# Mutating a nanobody against an Ethanoligenens harbinense DUF6673 protein

Target, a DUF6673 domain-containing protein: MEINGVTLDLDLDDMDKAEQVQKVIEGMQSKIEQVKETDDYVTGGRKVCRIVNDCFNQIFGTGTSEKIFEGMKLTPHIDAFVALGDAIKEQKEQQNAHMQSVCHKYSPNRTERRARKK

Starting nanobody: QVQLVESGGGSVQAGGSLRLSCAASGSTFLIVAVGWFRQAPGKEREGVAALRLSGGRTYYADSVKGRFTVSLDNAKNTVYLQMNSLKPEDTALYYCAAIDLVNFFSLSEEEYDYWGQGTQVTVSA

Folding the sequences together gives this model.
Amino acid sequence: MEINGVTLDLDLDDMDKAEQVQKVIEGMQSKIEQVKETDDYVTGGRKVCRIVNDCFNQIFGTGTSEKIFEGMKLTPHIDAFVALGDAIKEQKEQQNAHMQSVCHKYSPNRTERRARKK
Amino acid sequence: QVQLVESGGGSVQAGGSLRLSCAASGSTFLIVAVGWFRQAPGKEREGVAALRLSGGRTYYADSVKGRFTVSLDNAKNTVYLQMNSLKPEDTALYYCAAIDLVNFFSLSEEEYDYWGQGTQVTVSA
């Protein structure tokens, strides 16, 4: 995947990478929940930027956030985070489609066609 | 933390138009997507349209493509669903829903964290 001209290697078919990404995402969700308790917009926005920086550095390596981001600009951090989430969902969907394709070799496609026609 | 309020529902004849509004208040800076859903009596709730706030990407159910348009007014912190060429089949209770940054990374199908109370749309033949 690519963010702000930086190429980032994300391969969730690699189970070591998938485990790493899952652990980082779980830790990050807890930290963002704490941001919701922040009353101050600037303080909350800075916390989000730090959490996103840590997320990218943990997944793609130390120094990654410094290559992608210029300072603590909130919108670029949220955009990059959304892009990462999209990439994760896309790979999960490709894996699910592959598994369903294997399963469909032993079941008729007629059931899906009937559901769509009605 | 986040409250969503729908408005703009009502009764209209087939072929008519309505515009639904979803006004968001509270800690909205973490909201990354807004979706519209509908539920007709005796049917399961279904996704209708969605808008990513970053990049403006939109998604539509096949049944409403070309007739419905989702859009954002940043100044009013409001998402709209413009519904044109309405059909009796569009009769339903319409909900807006939002995803925050925390749950955007969820691998579950439960992507929407905040829900409005709904607004009724009734389309007569």

The site is mostly helical. It includes the target's nonpolar Ile32, Val48, Ile78, Phe81 and Val82, basic Lys36 and Lys89, and acidic Glu33, Asp79 and Asp86. Numbering runs sequentially along each chain, with no antibody scheme.

All structures and outcomes here are computed, and none has been measured. Each variant is built on the current lead, initially the starting nanobody, and compared with it.

## V102T+L107V

What do two substitutions in the binder's CDR3 loop do? Predicted binding is unchanged, and neither is kept. Threonine resembles valine in shape and retains its packing on the target's Gln29, Ile32 and Glu33, plus the backbone hydrogen bond to Gln29. Val107 only grazes target Lys92, losing the backbone bond Leu107 makes there.

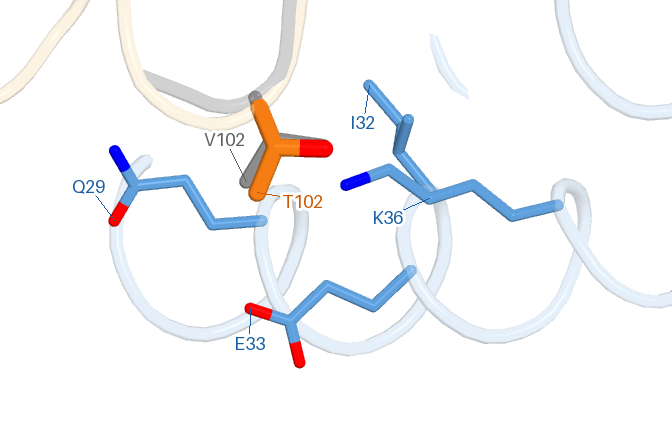
V102T near target Gln29, Ile32 and Glu33, with the old side chain gray, the new one orange and target residues blue. Throughout, dashed lines are the polar contacts of just the one model drawn; only those that persist from model to model count as bonds in the text.

## F105L

What if leucine replaces this CDR3 ring? Binding is predicted to stay level, so Phe105 remains. The ring lies against the target's Ile25, Phe81, Leu84, Gly85 and Ile88, while leucine keeps only Phe81. The binder shifts and its Leu107 meets Ile88, which may compensate.

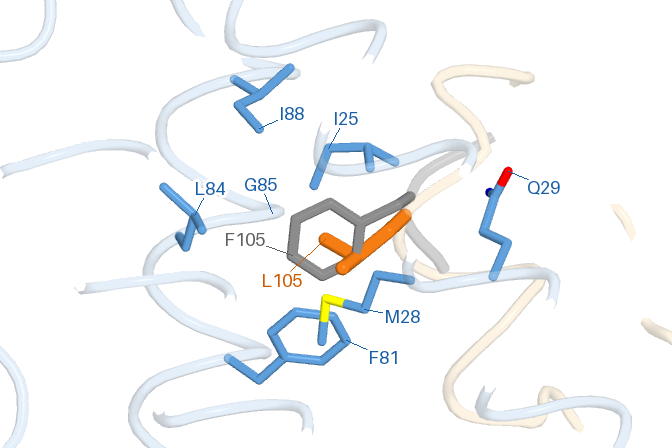
F105L with target Ile25, Phe81, Leu84 and Ile88.

## S54N+F105Y

How does the binder take an amide in CDR2 and a hydroxyl in CDR3? The pair leaves predicted binding about the same and is dropped. In a shifted pose, Tyr105 keeps the ring's packing and hydrogen bonds to the target backbone at Phe81 and Gly85. Asn54 trades serine's bond to target Asp79 for contact with Val82, so gains and losses may cancel.

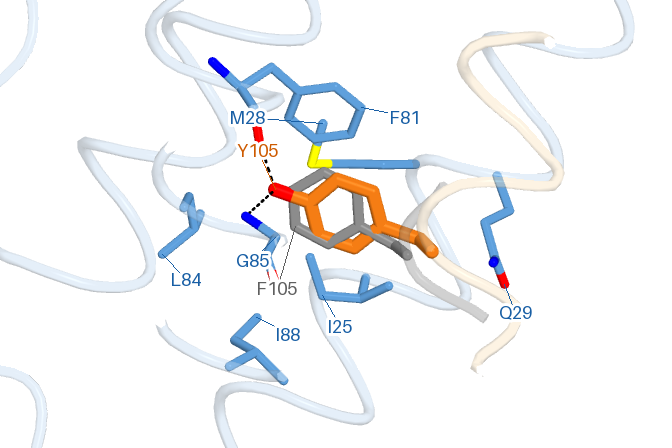
F105Y with target Ile25, Phe81 and Gly85.

## N103G+D113A

What comes of trimming two CDR3 side chains? This is predicted to improve binding, and the variant becomes the current lead. Neither position holds steady contact with the target, before or after, but the binder repositions. Its Gln1 and Ser27 gain hydrogen bonds to the target backbone at Lys36, and Ser27 also at Thr38, while its Val102 loses the bond to Gln29. Altered loop flexibility or charge could be responsible, though neither mutation can be credited alone.

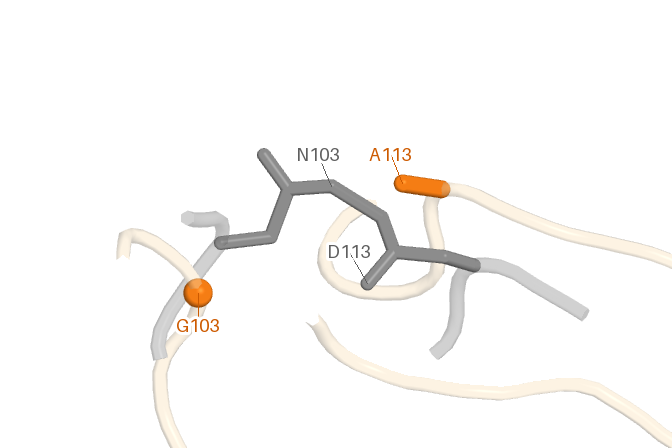
N103G+D113A, with no target residue close enough to draw.

## V102D

What does an acid do at this CDR3 position? Predicted binding holds steady, and valine stays. In the current lead, Val102 rests on the target's Met28 and Gln29. Aspartate instead touches Ile32 and forms a salt bridge with Lys36, but it also approaches Glu33, whose like charge may offset the benefit.

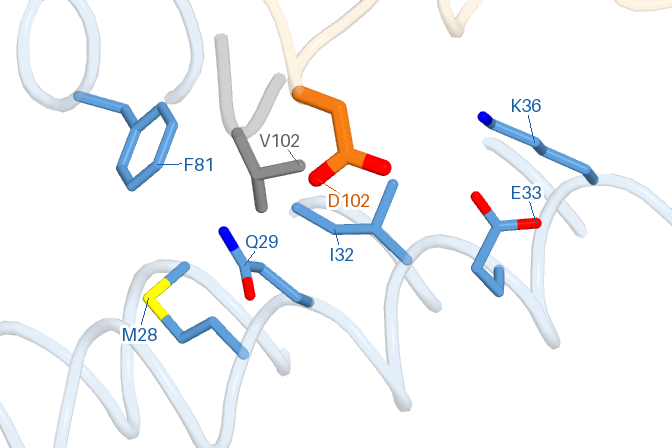
V102D with target Ile32, Glu33 and Lys36.

## R52Y+S54R

What happens when CDR2 loses one arginine and gains another? The variant is predicted to impair binding and is set aside. Arg52 packs on target Val82 and pairs with Asp86, which uncharged tyrosine scarcely reaches. As the pose shifts, Arg54 lies against target Ile78, without serine's bond to Asp79. Losing both polar links plausibly explains the decline.

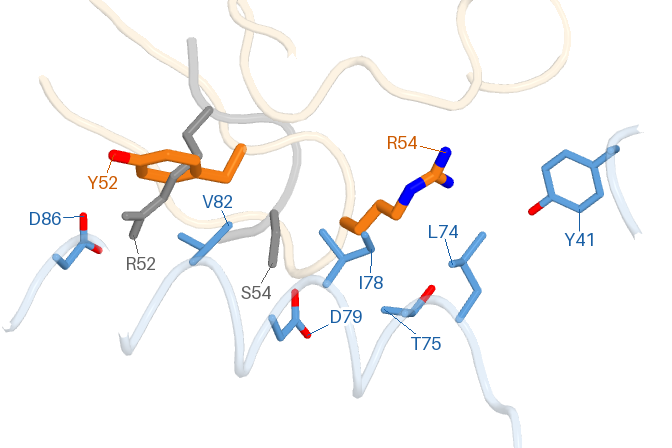
R52Y+S54R with target Ile78, Asp79, Val82 and Asp86.

## L101Y

How does tyrosine fare in place of this CDR3 leucine? It is predicted to impair binding severely, and no reliable pose emerges. Leu101, which stays, nestles against the target's Ile32 and Phe81. A larger ring with a polar tip probably fits this greasy spot poorly.

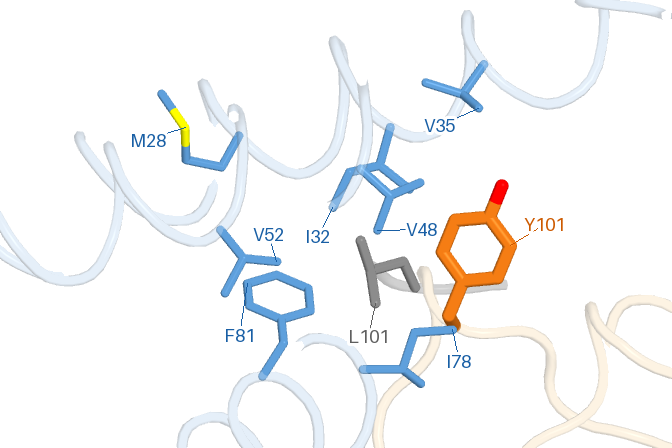
L101Y with target Ile32, Val48, Ile78 and Phe81.

## I31V+A33G

What follows from shrinking two CDR1 residues? No real change in binding is predicted, and the current lead stands. Neither position touches the target consistently in either form, so there is little direct contact to lose.

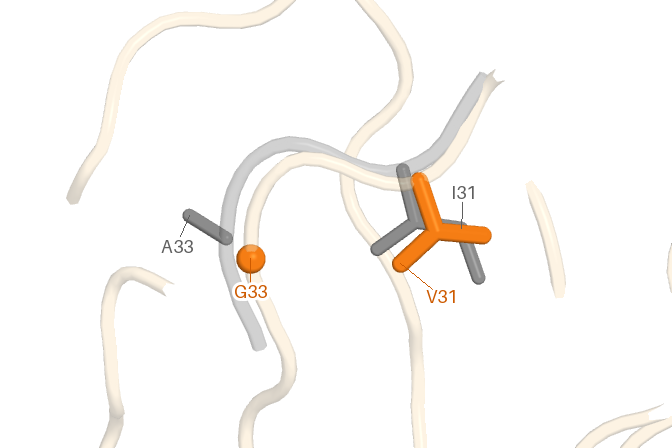
I31V+A33G, with no target residue near enough to show.

## F29S+R52H

What about serine in CDR1 with histidine in CDR2? Together they are predicted to impair binding sharply and are discarded. The variant has no dependable placement. Serine is too small to cover the surface Phe29 occupies on the target's Val35, Thr38, Tyr41, Gly44 and Val48. Histidine, short and mostly neutral, is unlikely to replace Arg52's salt bridge to target Asp86. Either loss could matter.

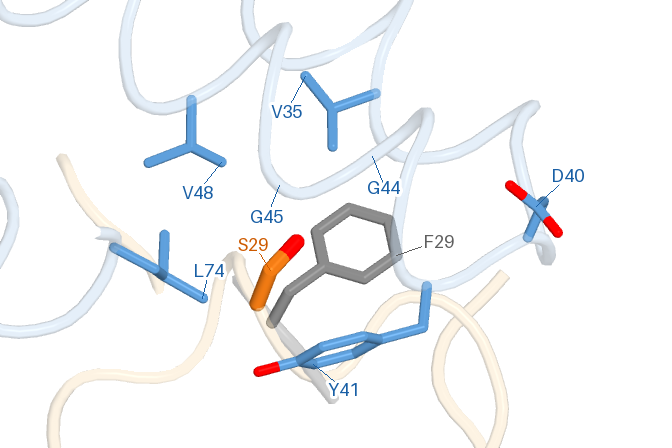
F29S with target Val35, Tyr41, Gly44 and Val48.

## F29S+L101P

And if that serine accompanies a CDR3 proline? This combination is predicted to impair binding, and the current lead is retained. The pose is again uncertain. Besides removing the binder's Phe29 ring, the variant replaces the leucine against target Ile32 and Phe81 with a shorter residue that constrains the backbone. Both nonpolar patches probably lose cover.

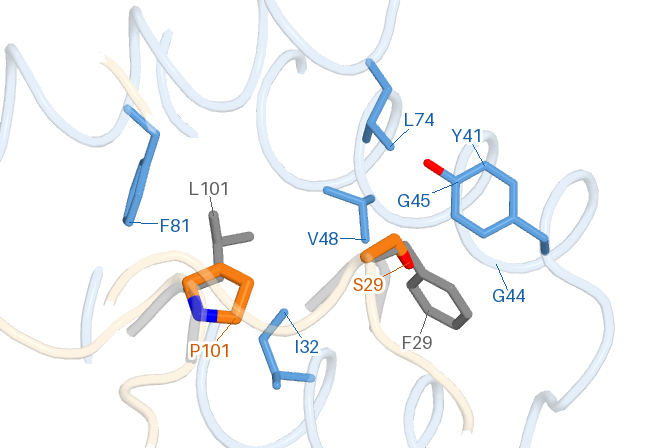
F29S+L101P laid onto the earlier design's pose, with target Ile32, Tyr41 and Phe81.

## D100N+Y114R

How does a more positive CDR3 perform? It is predicted to impair binding heavily, yields no trustworthy pose and is not kept. Both original residues engage target Lys36, Asp100 by a salt bridge and Tyr114 by hydrogen bonding and packing. Asparagine removes the attracting charge, and arginine may repel the lysine.

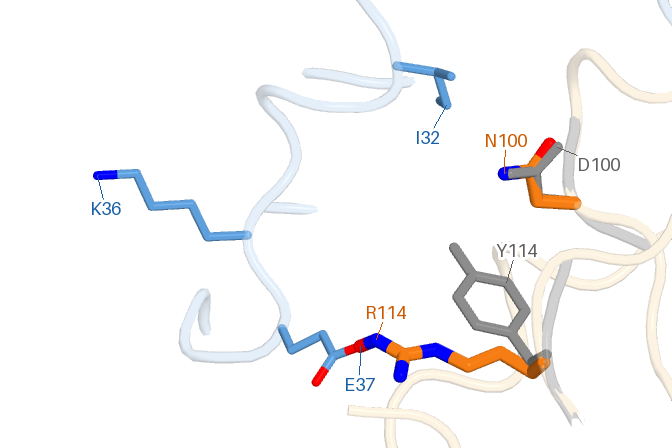
D100N+Y114R with target Ile32, Lys36 and Glu37.

## R52H+L101G

What results from histidine in CDR2 and glycine in CDR3? The pair is predicted to impair binding greatly and is dropped, with its pose unresolved. Arg52's charged link to target Asp86 is presumably lost, and glycine has no side chain to take Leu101's place against target Ile32 and Phe81. The two effects cannot be separated.

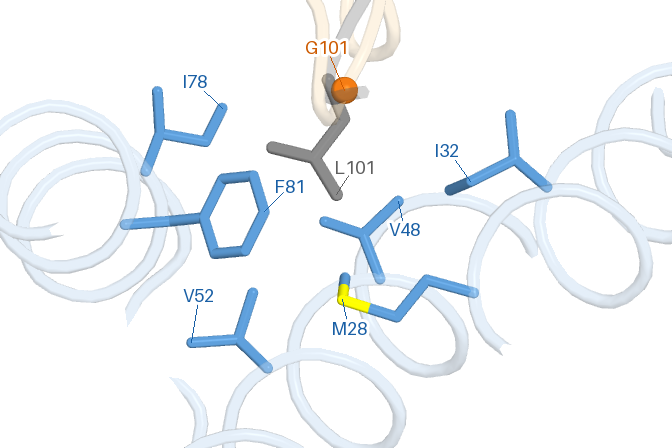
L101G laid onto the earlier design's pose, with target Ile32, Ile78 and Phe81.

## S54R+V102T

What do these previously tried mutations do together? They are predicted to improve binding substantially, making this the current lead. Where Ser54 offers a hydrogen bond to target Asp79, Arg54 forms a salt bridge and also packs on Thr75. Thr102 regains the backbone bond to target Gln29 and contacts Ile32 and Glu33. The binder shifts, losing its Ser27 bonds but bringing Leu101 onto target Ile78 and Phe104 onto Phe81.

Neither mutation brought a gain in its earlier pairing, so context seems important. Here Arg52 is still present, letting CDR2 engage both Asp79 and Asp86 on the target.

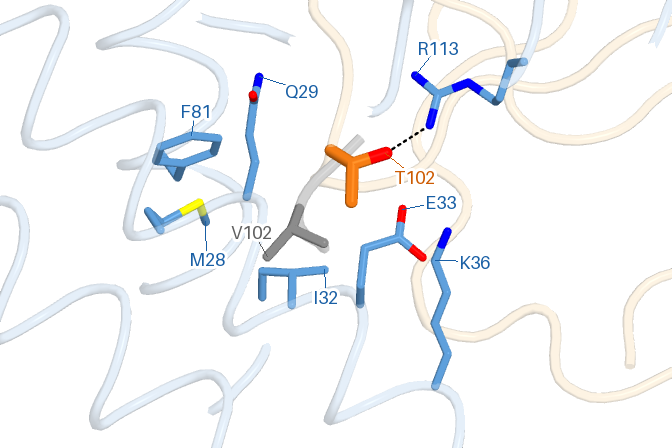
V102T with target Gln29, Ile32 and Glu33.

## L30M

What does methionine change in CDR1? It is predicted to improve binding and joins the current lead. Leu30 only brushes the target's Ile32, Val35, Lys36 and Val48, whereas Met30 packs against them all. Its longer, flexible chain probably reaches space that branched leucine leaves empty.

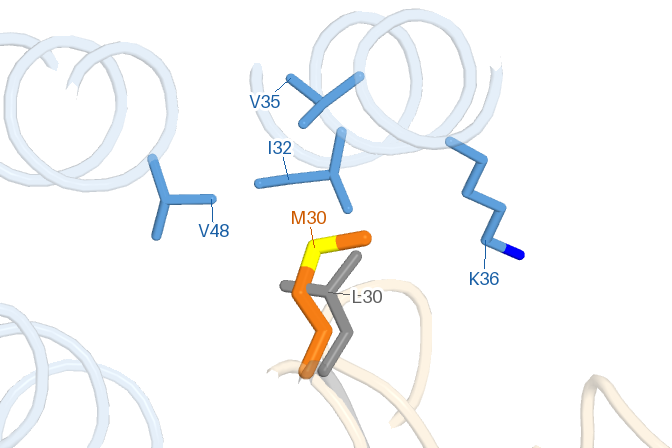
L30M with target Ile32, Val35, Lys36 and Val48.

## R52V+F105D

What about valine in CDR2 and aspartate in CDR3? The variant is predicted to impair binding drastically, lacks a credible pose and is discarded. Valine cannot make Arg52's salt bridge to target Asp86. Phe105 now bonds to target Lys89 through its backbone, so its contacts do not reveal what aspartate costs, though added negative charge may be unwelcome on this acidic helix.

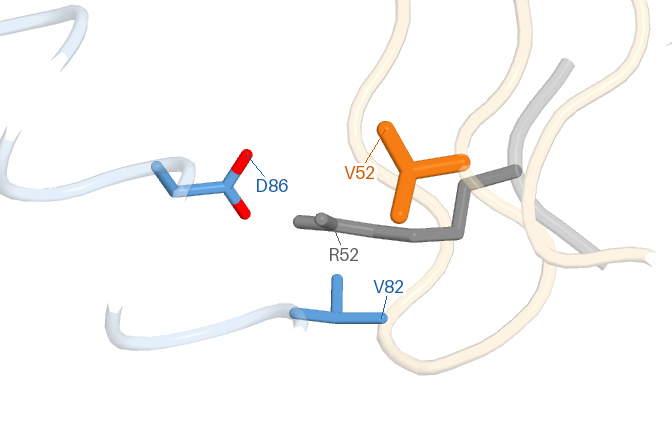
R52V with target Val82 and Asp86.

## D100E

What if this CDR3 acid is lengthened? The mutation is predicted to impair binding severely, leaving no convincing pose, so Asp100 stays. Glutamate carries the same charge, which suggests that the salt bridge to target Lys36, or the loop shape supporting it, depends on aspartate's shorter reach.

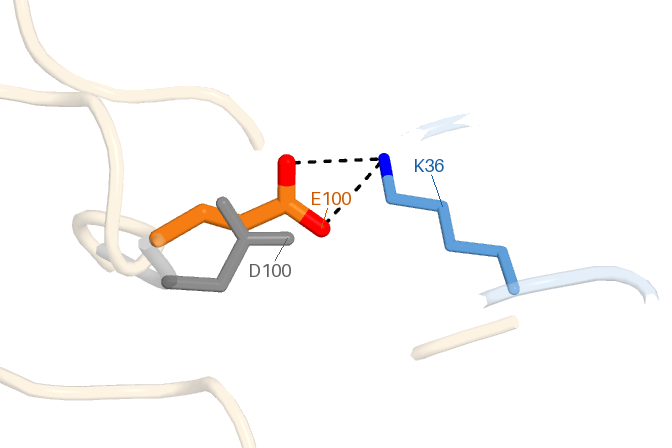
D100E with target Lys36.

## R54S+G103N

What happens when two starting residues return? The reversal is predicted to impair binding strongly and is not adopted. Ser54 still hydrogen bonds to target Asp79, but the salt bridge and Thr75 packing disappear. Gly103 just skims target Gln29, and Asn103 has no lasting contact. The pose shifts, drawing the binder's Met30 off target Val35 and Val48. Arg54 and Gly103 appear valuable as a pair, with their separate shares unknown.

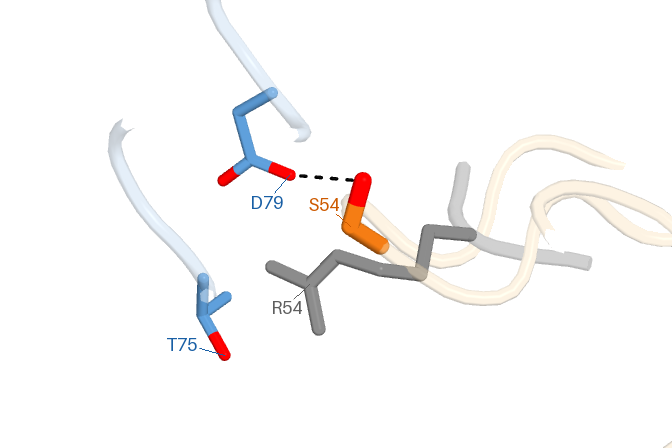
R54S with target Thr75 and Asp79.

## The final design

The best design overall carries L30M+S54R+V102T+N103G+D113A. It is predicted to bind far better than the starting nanobody, with moderate confidence in the modelled interface.

Final nanobody: QVQLVESGGGSVQAGGSLRLSCAASGSTFMIVAVGWFRQAPGKEREGVAALRLRGGRTYYADSVKGRFTVSLDNAKNTVYLQMNSLKPEDTALYYCAAIDLTGFFSLSEEEYAYWGQGTQVTVSA

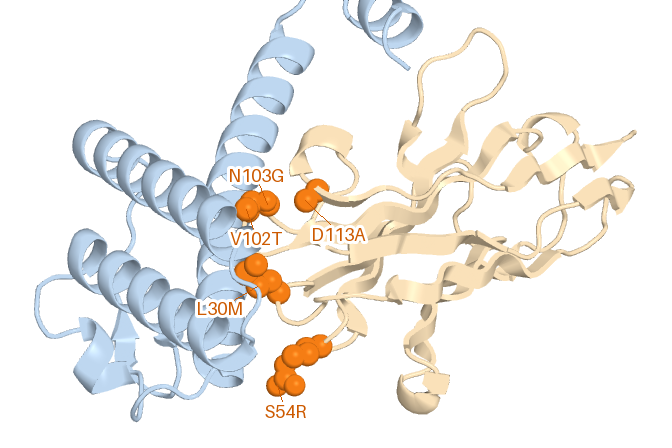
The whole final complex, with the target pale blue, the binder pale orange and side chains that differ from the start as orange spheres.

## What does this target want from a binder?

The predictions favor closely fitted nonpolar side chains: Leu101 against the target's Ile32, Val48, Ile78 and Phe81, and Met30 against its Ile32, Val35, Lys36 and Val48. The binder's Phe29 covers target Tyr41 and Gly44, and its Phe104 meets Ile25, Phe81 and Gly85.

They also favor well-placed opposite charges, with binder Arg52 and Arg57 facing Asp86, Arg54 facing Asp79, and Asp100 facing Lys36. Within CDR3, Thr102 and the small Gly103 and Ala113 are favored, though only in combinations. Binder positions 31, 33, 102 and 105 show some tolerance.

The clearest changes to avoid are tyrosine at binder position 101 and glutamate at 100. Every variant that replaces Phe29 or Arg52 is also predicted to bind worse, although each carries a second mutation.